# Antibody substitutions against HapK

The target is the REDY-like protein HapK from Hyphomicrobiales: MPVIFLISTLKPGISKETYEKWVQERDYPFVARLPNVTSYKVHRIETEIQGAPGAGWTYIERIEVKDRAQHERDLSTPEGMALREELYTYLDRPKNVYFVSDIV

The starting Fv, with heavy (HC) and light (LC) chains each numbered sequentially, is: VH: QVQLQESGPGLVKPSETLSLTCTVSGGSFKYVFWSWVRQPPGKGLEWIGYIFNGEPTEYNPSLKSRLTISVDMSKSQFSLTLSSATAADTAVYYCARSDSDYPTYSMAYWGQGTLVTVSS VL: DIVMTQSPLSLPVTPGEPASISCRSSQSFKGFLEDRSVAWYLQKPGQSPQLLIYLLSYLASGVPDRFSGSGSGTDFTLKISRVEAEDVGVYYCMQRVGDPNTFGQGTRLEIK

Backbone model:
């Protein structure tokens, strides 16, 4: 079962409260309507326990899907594209990192 | 029916602040992009910037140091200020908005435009 | 800045014939769904711009299906299968991949 991680940084001047309100009101409801998504969680990074590259990260998103190709189709709809455009008003787009992963 | 109308002074003196207000009637105001675009006489369109849902903004970098875009959702208005005006700021100014029923950032609704002339 | 270069700049067309307008970006839109962030606007004489096509290829509300948009990478195209008199105006492509967002310089479509 594919898992996608996004590690992200807020744009300068955007509060965590403002972004998290959008997550609750727009992001989570959209994803909840996608039968292909089995789990979607946005994690606020509270502290870094041990140093690593990527200083200044603010959030980790974990997205678990049944099928990766279907996830791409779900995001390619006009509604999916609109939510991505909304997302990039909050996140510093050049600093975002996406990973596709499997459990070992 | 969404309708947009720009208002403000048609004449601005050099070095003064250009200020415009866009009044919106009809439609939902939640989770839409509010944009400004300008067109110098006889020339093409230039994107100025947007504000999303009252807070995140993106400004054309060439204007950013002089530019403020804001929205007042309670008045159904959004505004443009451009400080230190020069003759190069003479243009027709359009306000535009995305469609809440058509979830895209594209500018689905446009005002009629208002000419602002920067001259002594 | 991402520069959007349109060709031709002037397009005289006989009514009923097809028309094609090219828009070329100064950098390739190859990231995930980046090529979808292209729109087309029409400014009819004396009017405000109006949205024709959003997300590369979707027709805006009320736009007839004789209009179509396509493209990838650096090359984007607006097609009109049969030009009508009401299609006269200046056509602009627009990208929202980079900062700032930019329009092409415009293509003036005229009836011969």
């Amino acid at each position: 079962m594919p898992v996608i991680f996004l590690i992200s940084t807020l744009k300068p001047g955007i509060s965590k409260e403002t972004y998290e309100k959008w997550v609750q009101e727009r992001d989570y409801p959209f994803v909840a309507r996608l039968p292909n998504v089995t789990s979607y969680k946005v994690h606020r990074i509270e502290t870094e326990i041990q140093g690593a590259p990527g200083a200044g990260w603010t959030y980790i998103e974990r997205i678990e899907v049944k099928d990766r190709a279907q996830h791409e189709r779900d995001l390619s709809t006009p509604e999916g594209m609109a939510l991505r455009e909304e997302l990039y008003t909050y996140l510093d787009r050049p600093k975002n990192v996406y990973f596709v992963s499997d459990i070992v | 029916q969404v309708q947009l109308q720009e208002s403000g002074p048609g004449l601005v003196k050099p070095s003064e602040t250009l200020s415009l207000t866009c009044t919106v009637s009809g439609g939902s105001f939640k989770y839409v992009f509010w944009s400004w675009v300008r067109q110098p006489p006889g020339k093409g369109l230039e994107w100025i910037g947007y504000i999303f849902n009252g807070e995140p903004t993106e400004y054309n970098p060439s204007l950013k140091s002089r530019l403020t875009i804001s929205v007042d959702m309670s008045k159904s208005q959004f505004s443009l200020t451009l400080s230190s005006a020069t003759a190069a700021d003479t243009a027709v100014y359009y306000c535009a908005r995305s469609d809440s029923d058509y979830p895209t950032y594209s500018m689905a609704y446009w005002g009629q435009g208002t000419l602002v002339t920067v001259s002594s | 800045d991402i520069v959007m270069t349109q060709s031709p700049l002037s397009l005289p067309v006989t009514p009923g014939e097809p028309a094609s307008i090219s828009c070329r970006s100064s950098q390739s839109f190859k990231g995930f769904l980046e090529d979808r962030s292209v729109a087309w606007y029409l400014q009819k004489p004396g009017q405000s711009p109006q949205l024709l096509i959003y997300l590369l290829s979707y027709l805006a509300s009320g736009v007839p299906d004789r209009f179509s948009g396509s493209g990838s990478g650096t090359d984007f195209t607006l097609k009109i299968s049969r030009v009508e008199a009401e299609d006269v105006g200046v056509y602009y492509c627009m990208q929202r991949v980079g900062d700032p967002n930019t329009f092409g310089q415009g293509t003036r479509l005229e009836i011969k």

Every structure and binding outcome here is a computed prediction, not a measurement.

## HC F52I + LC F32L

Problem: True or false: this mutant is predicted to favor binding over the starting design.

Solution: False; it strongly disfavors it. HC F52 originally packs against target E86, T89 and Y90, and LC F32 against target E72 and L75. No reliable pose emerges without these rings, so either loss could be responsible.

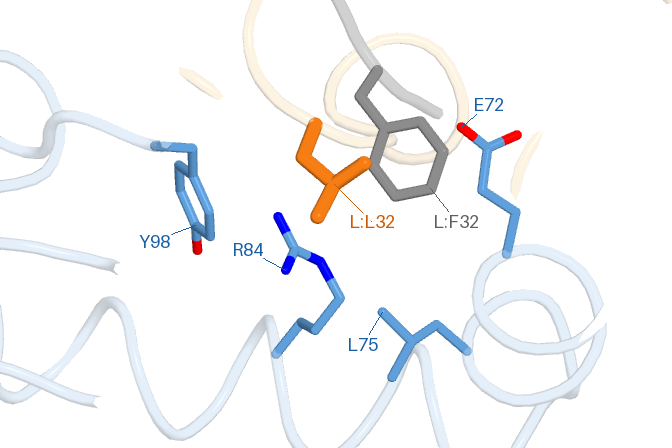
LC F32L near target E72, L75 and R84, with the old side chain gray, the new orange and the target blue. In every panel, a dashed line is a polar contact in that particular model; only those that persist from model to model count as bonds in the text.

## HC D101L + HC Y105R

Problem: Should I expect this pair to boost binding?

Solution: Yes, a boost is likely. HC 101 makes no stable contact either way, while HC R105 trades packing on target E85 for a hydrogen bond from its own backbone. HC Y102 and T104 gain contacts with target E79 and A82, and LC R96 forms a salt bridge with E85. Removing an acid and adding a base plausibly suits this acidic helix. This becomes the running best.

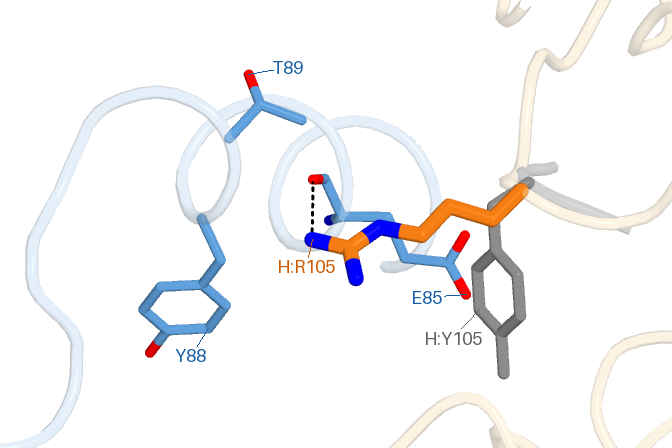
HC Y105R near target E85, Y88 and T89.

## HC P56Y + LC V97N

Problem: Is this mutant a stronger or weaker predicted binder than the running best?

Solution: Weaker. HC Y56 hydrogen-bonds to target K11 but abandons I14 and Y90, against which the compact proline nestles. HC Y50 loses target T89, and LC 97 loses its faint touch on target R93.

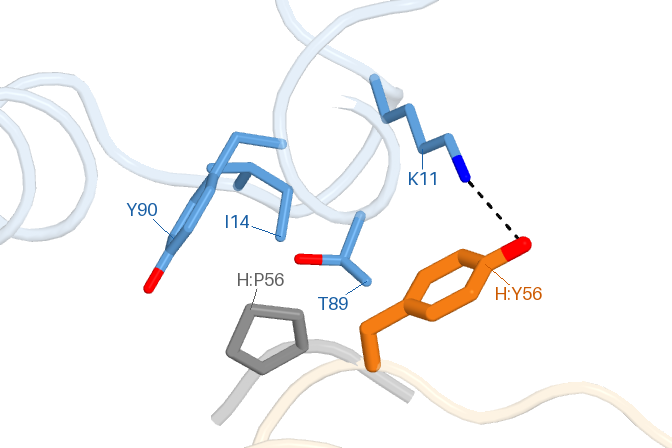
HC P56Y near target K11, I14, T89 and Y90.

## HC Y50W + HC F52P

Problem: Would these substitutions strengthen the modelled grip?

Solution: No, they greatly weaken it. HC W50 loses target T89, and HC P52 keeps only T89, giving up E86 and Y90. HC E55 and P56 also shed contacts, suggesting a disturbed CDR-H2 loop.

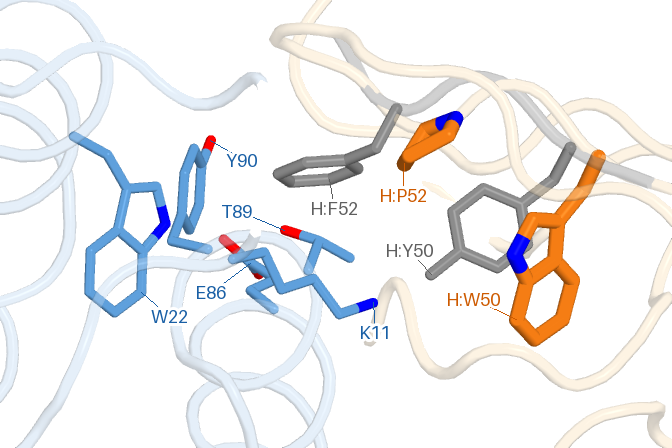
HC F52P + HC Y50W near target E86, T89 and Y90.

## HC Y31Q + HC P56S

Problem: May I ask whether this pair is bad news for predicted binding?

Solution: Yes, it's bad news. HC Q31 hydrogen-bonds to target R26 but loses W22 and E25. HC S56 bonds to the backbone of target T89 but loses I14 and Y90. The new polar contacts apparently cannot replace the rings' packing.

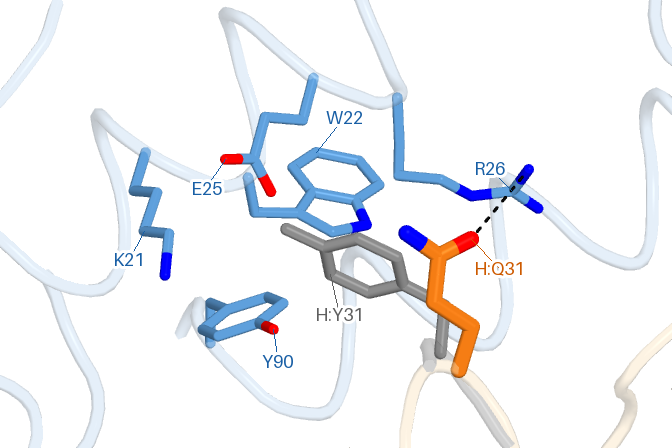
HC Y31Q near target W22, E25 and R26.

## HC Y31F + HC F52W + LC F32W

Problem: Does this mutant strengthen or weaken the modelled complex?

Solution: It does neither. HC F31 loses target W22 and the hydrogen bond to E25, while HC W52 keeps its packing and adds a bond to target Y90. LC W32 exchanges target E72 and L75 for Y98. These aromatic swaps may balance out, and none is kept.

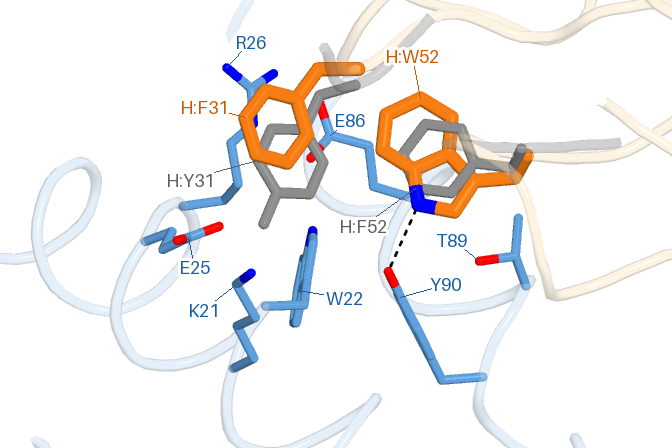
HC F52W + HC Y31F near target W22, E25, R26, E86, T89 and Y90.

## HC Y102F + LC F32Y

Problem: True or false: relative to the running best, this pair would favor predicted binding.

Solution: False; binding is about unchanged. HC F102 adds target P78 to its E79 contact, while LC Y32 keeps target L75 and R84 but drops E72. Both rings survive, which may explain the tolerance. The running best stands.

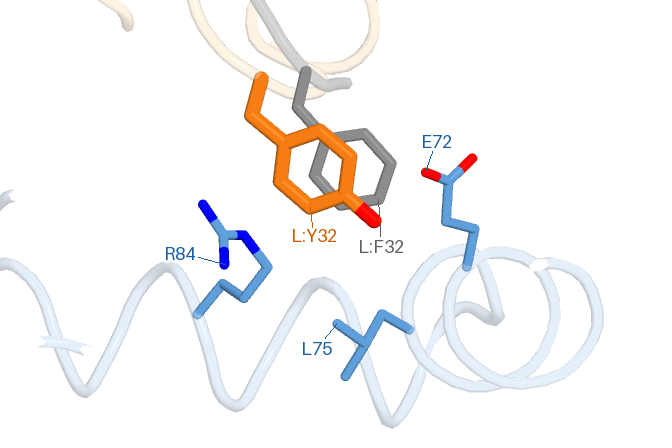
LC F32Y near target E72, L75 and R84.

## HC F52L + LC R36W + LC Y58F

Problem: Should I expect this mutant to boost binding?

Solution: No, expect a decline. HC L52 keeps target Y90 but loses E86 and T89, LC W36 loses target M81, and LC F58 still rests on target P78. HC R105 also ends up near target K11, where like charges may repel.

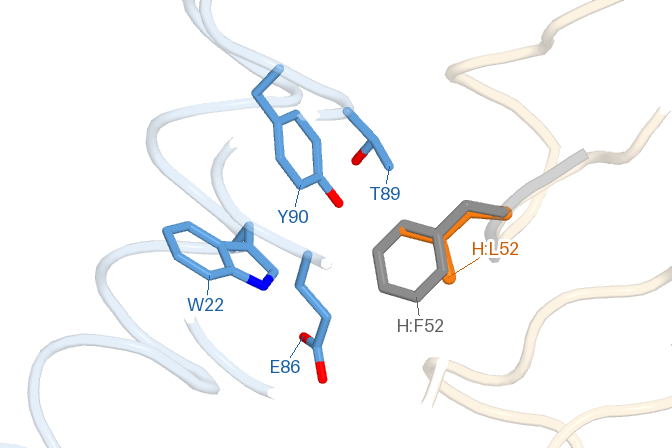
HC F52L near target E86, T89 and Y90.

## HC Y50A + HC F52L

Problem: Is this mutant predicted to bind more strongly or weakly than the running best?

Solution: Much more weakly. HC A50 no longer reaches target T89, although this time HC L52 retains all of phenylalanine's partners. Losing two neighboring rings may leave the helix poorly supported.

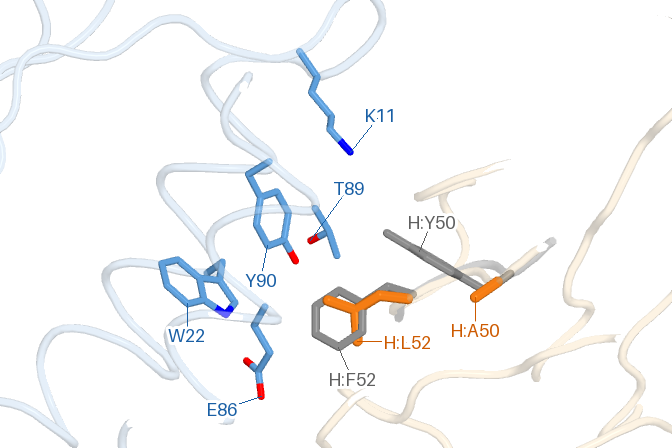
HC F52L + HC Y50A near target E86, T89 and Y90.

## HC T104N + HC R105K

Problem: Would this pair tighten the predicted grip?

Solution: No, it loosens it greatly. HC N104 still packs against target A82, and HC K105 keeps the positive charge and its backbone's bond to target E85. The contacts do not explain the drop.

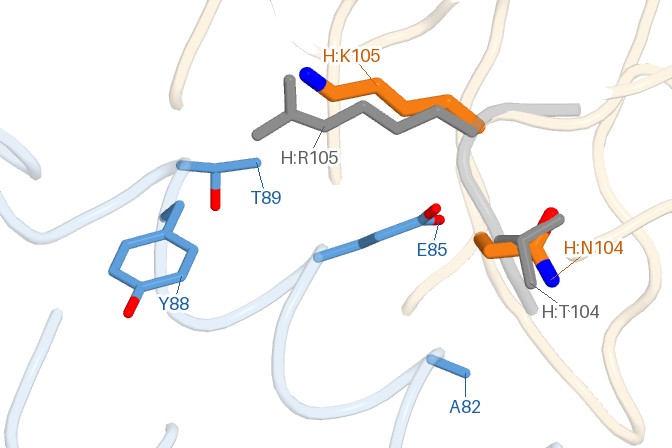
HC R105K + HC T104N near target A82 and E85.

## HC T104S + LC L55W

Problem: Might I ask whether this mutant is bad news for modelled binding?

Solution: Yes, it is. LC W55 spreads beyond target P78 and M81 onto A82 and E85, but HC S104 loses A82 and LC L33 loses M81. HC R105 swaps its backbone's bond to target E85 for a salt bridge. The bulky indole may crowd its neighbors, or threonine's methyl may be missed.

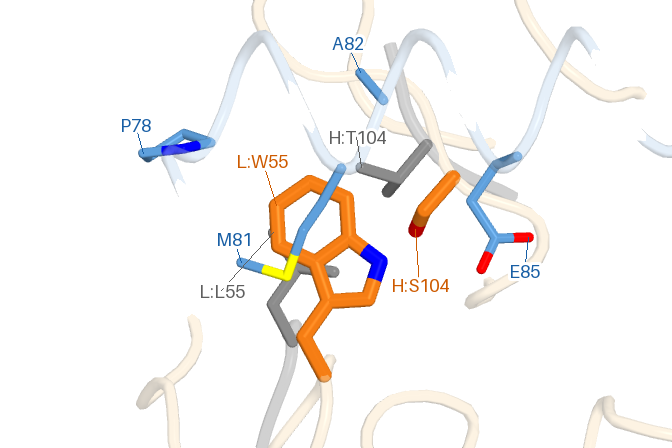
LC L55W + HC T104S near target P78, M81, A82 and E85.

## HC F33Y + LC V97L

Problem: Does this pair strengthen or weaken the predicted complex?

Solution: It strengthens it. HC 33 still packs against target T89 and now hydrogen-bonds to the target backbone at E85 and E86. LC L97 makes no stable contact, so the added hydroxyl is the likelier cause, though it is not tested alone. Both substitutions join the running best.

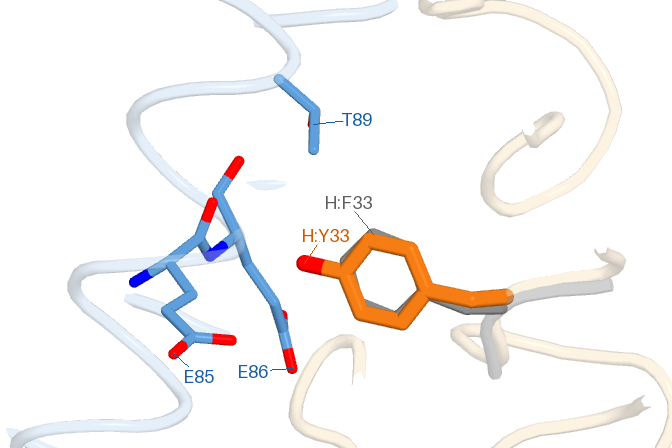
HC F33Y near target E85, E86 and T89.

## HC Y50F + HC E55D + HC Y102I

Problem: True or false: this mutant is expected to favor binding over the running best.

Solution: True. HC F50 keeps target T89, and HC D55 touches target T18 without the former hydrogen bond. HC I102 moves from target E79 to P78, a plausible partner for a nonpolar side chain. HC R105 gains packing on target E85, while HC F52 loses T89. No single cause stands out, and all three are carried forward.

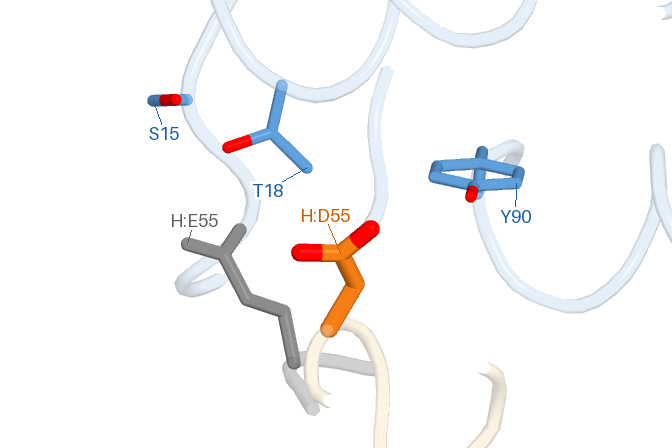
HC E55D near target S15, T18 and Y90.

## LC L33F + LC R36L

Problem: Should I expect these substitutions to boost binding?

Solution: No, expect about the same. LC F33 leaves target S76 and M81 for L75 and R84, while LC F32 loses R84 and LC L36 loses M81. Gains and losses seem to cancel, and the running best stands.

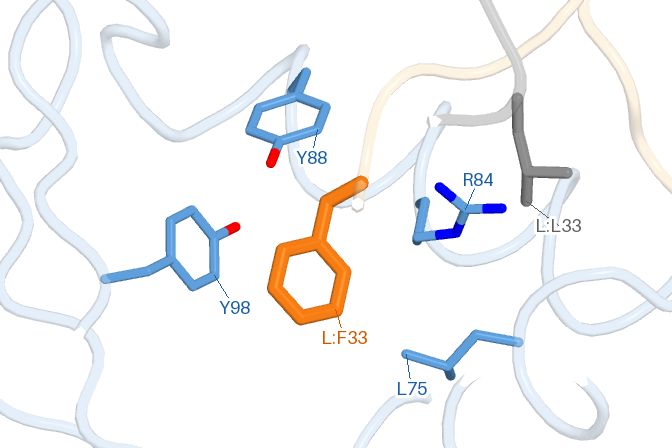
LC L33F near target L75 and R84, with the old binder laid onto the new pose.

## HC Y33V + HC P103L

Problem: Is this mutant a stronger or weaker predicted binder than the running best?

Solution: Far weaker. HC V33 loses both the bond to target E86's backbone and the packing on T89. HC L103 reaches target E79, but HC I102 and T104 lose P78 and A82, perhaps because proline helps shape CDR-H3.

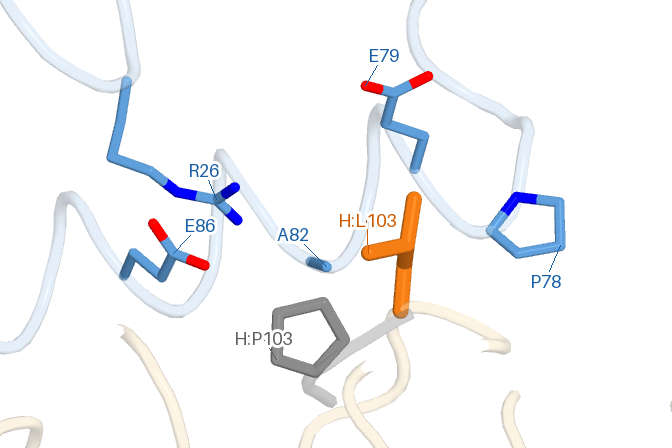
HC P103L near target P78, E79 and A82.

## What HapK wants from a binder

The overall best carries HC F33Y + Y50F + E55D + D101L + Y102I + Y105R and LC V97L, and is predicted with a confident interface to bind far better than the start: VH: QVQLQESGPGLVKPSETLSLTCTVSGGSFKYVYWSWVRQPPGKGLEWIGFIFNGDPTEYNPSLKSRLTISVDMSKSQFSLTLSSATAADTAVYYCARSDSLIPTRSMAYWGQGTLVTVSS VL: DIVMTQSPLSLPVTPGEPASISCRSSQSFKGFLEDRSVAWYLQKPGQSPQLLIYLLSYLASGVPDRFSGSGSGTDFTLKISRVEAEDVGVYYCMQRLGDPNTFGQGTRLEIK

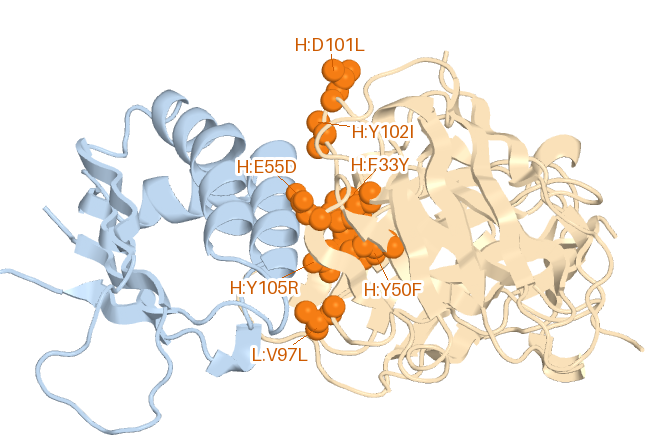
The final complex, with the target pale blue, the binder pale orange and side chains differing from the start as orange spheres.

The predictions favor rings against the target helix bearing E86, T89 and Y90: tyrosine at HC 33, phenylalanine or tyrosine at HC 50, and an aromatic at HC 52. They also favor HC P56 against target I14 and Y90, and aromatics at HC 31 and LC 32, facing target R26 and R84 respectively.

Target E85 pairs with arginines at HC 105 and LC 96, and target K11 with HC E58. The target's nonpolar P78, M81 and A82 suit modest side chains such as HC I102, HC T104 and LC L55.

Since substitutions always come in groups, the cautions are inferences. The predictions discourage removing those aromatic rings, replacing HC P56 or P103, enlarging LC L55, and even conservative changes around HC T104 and R105.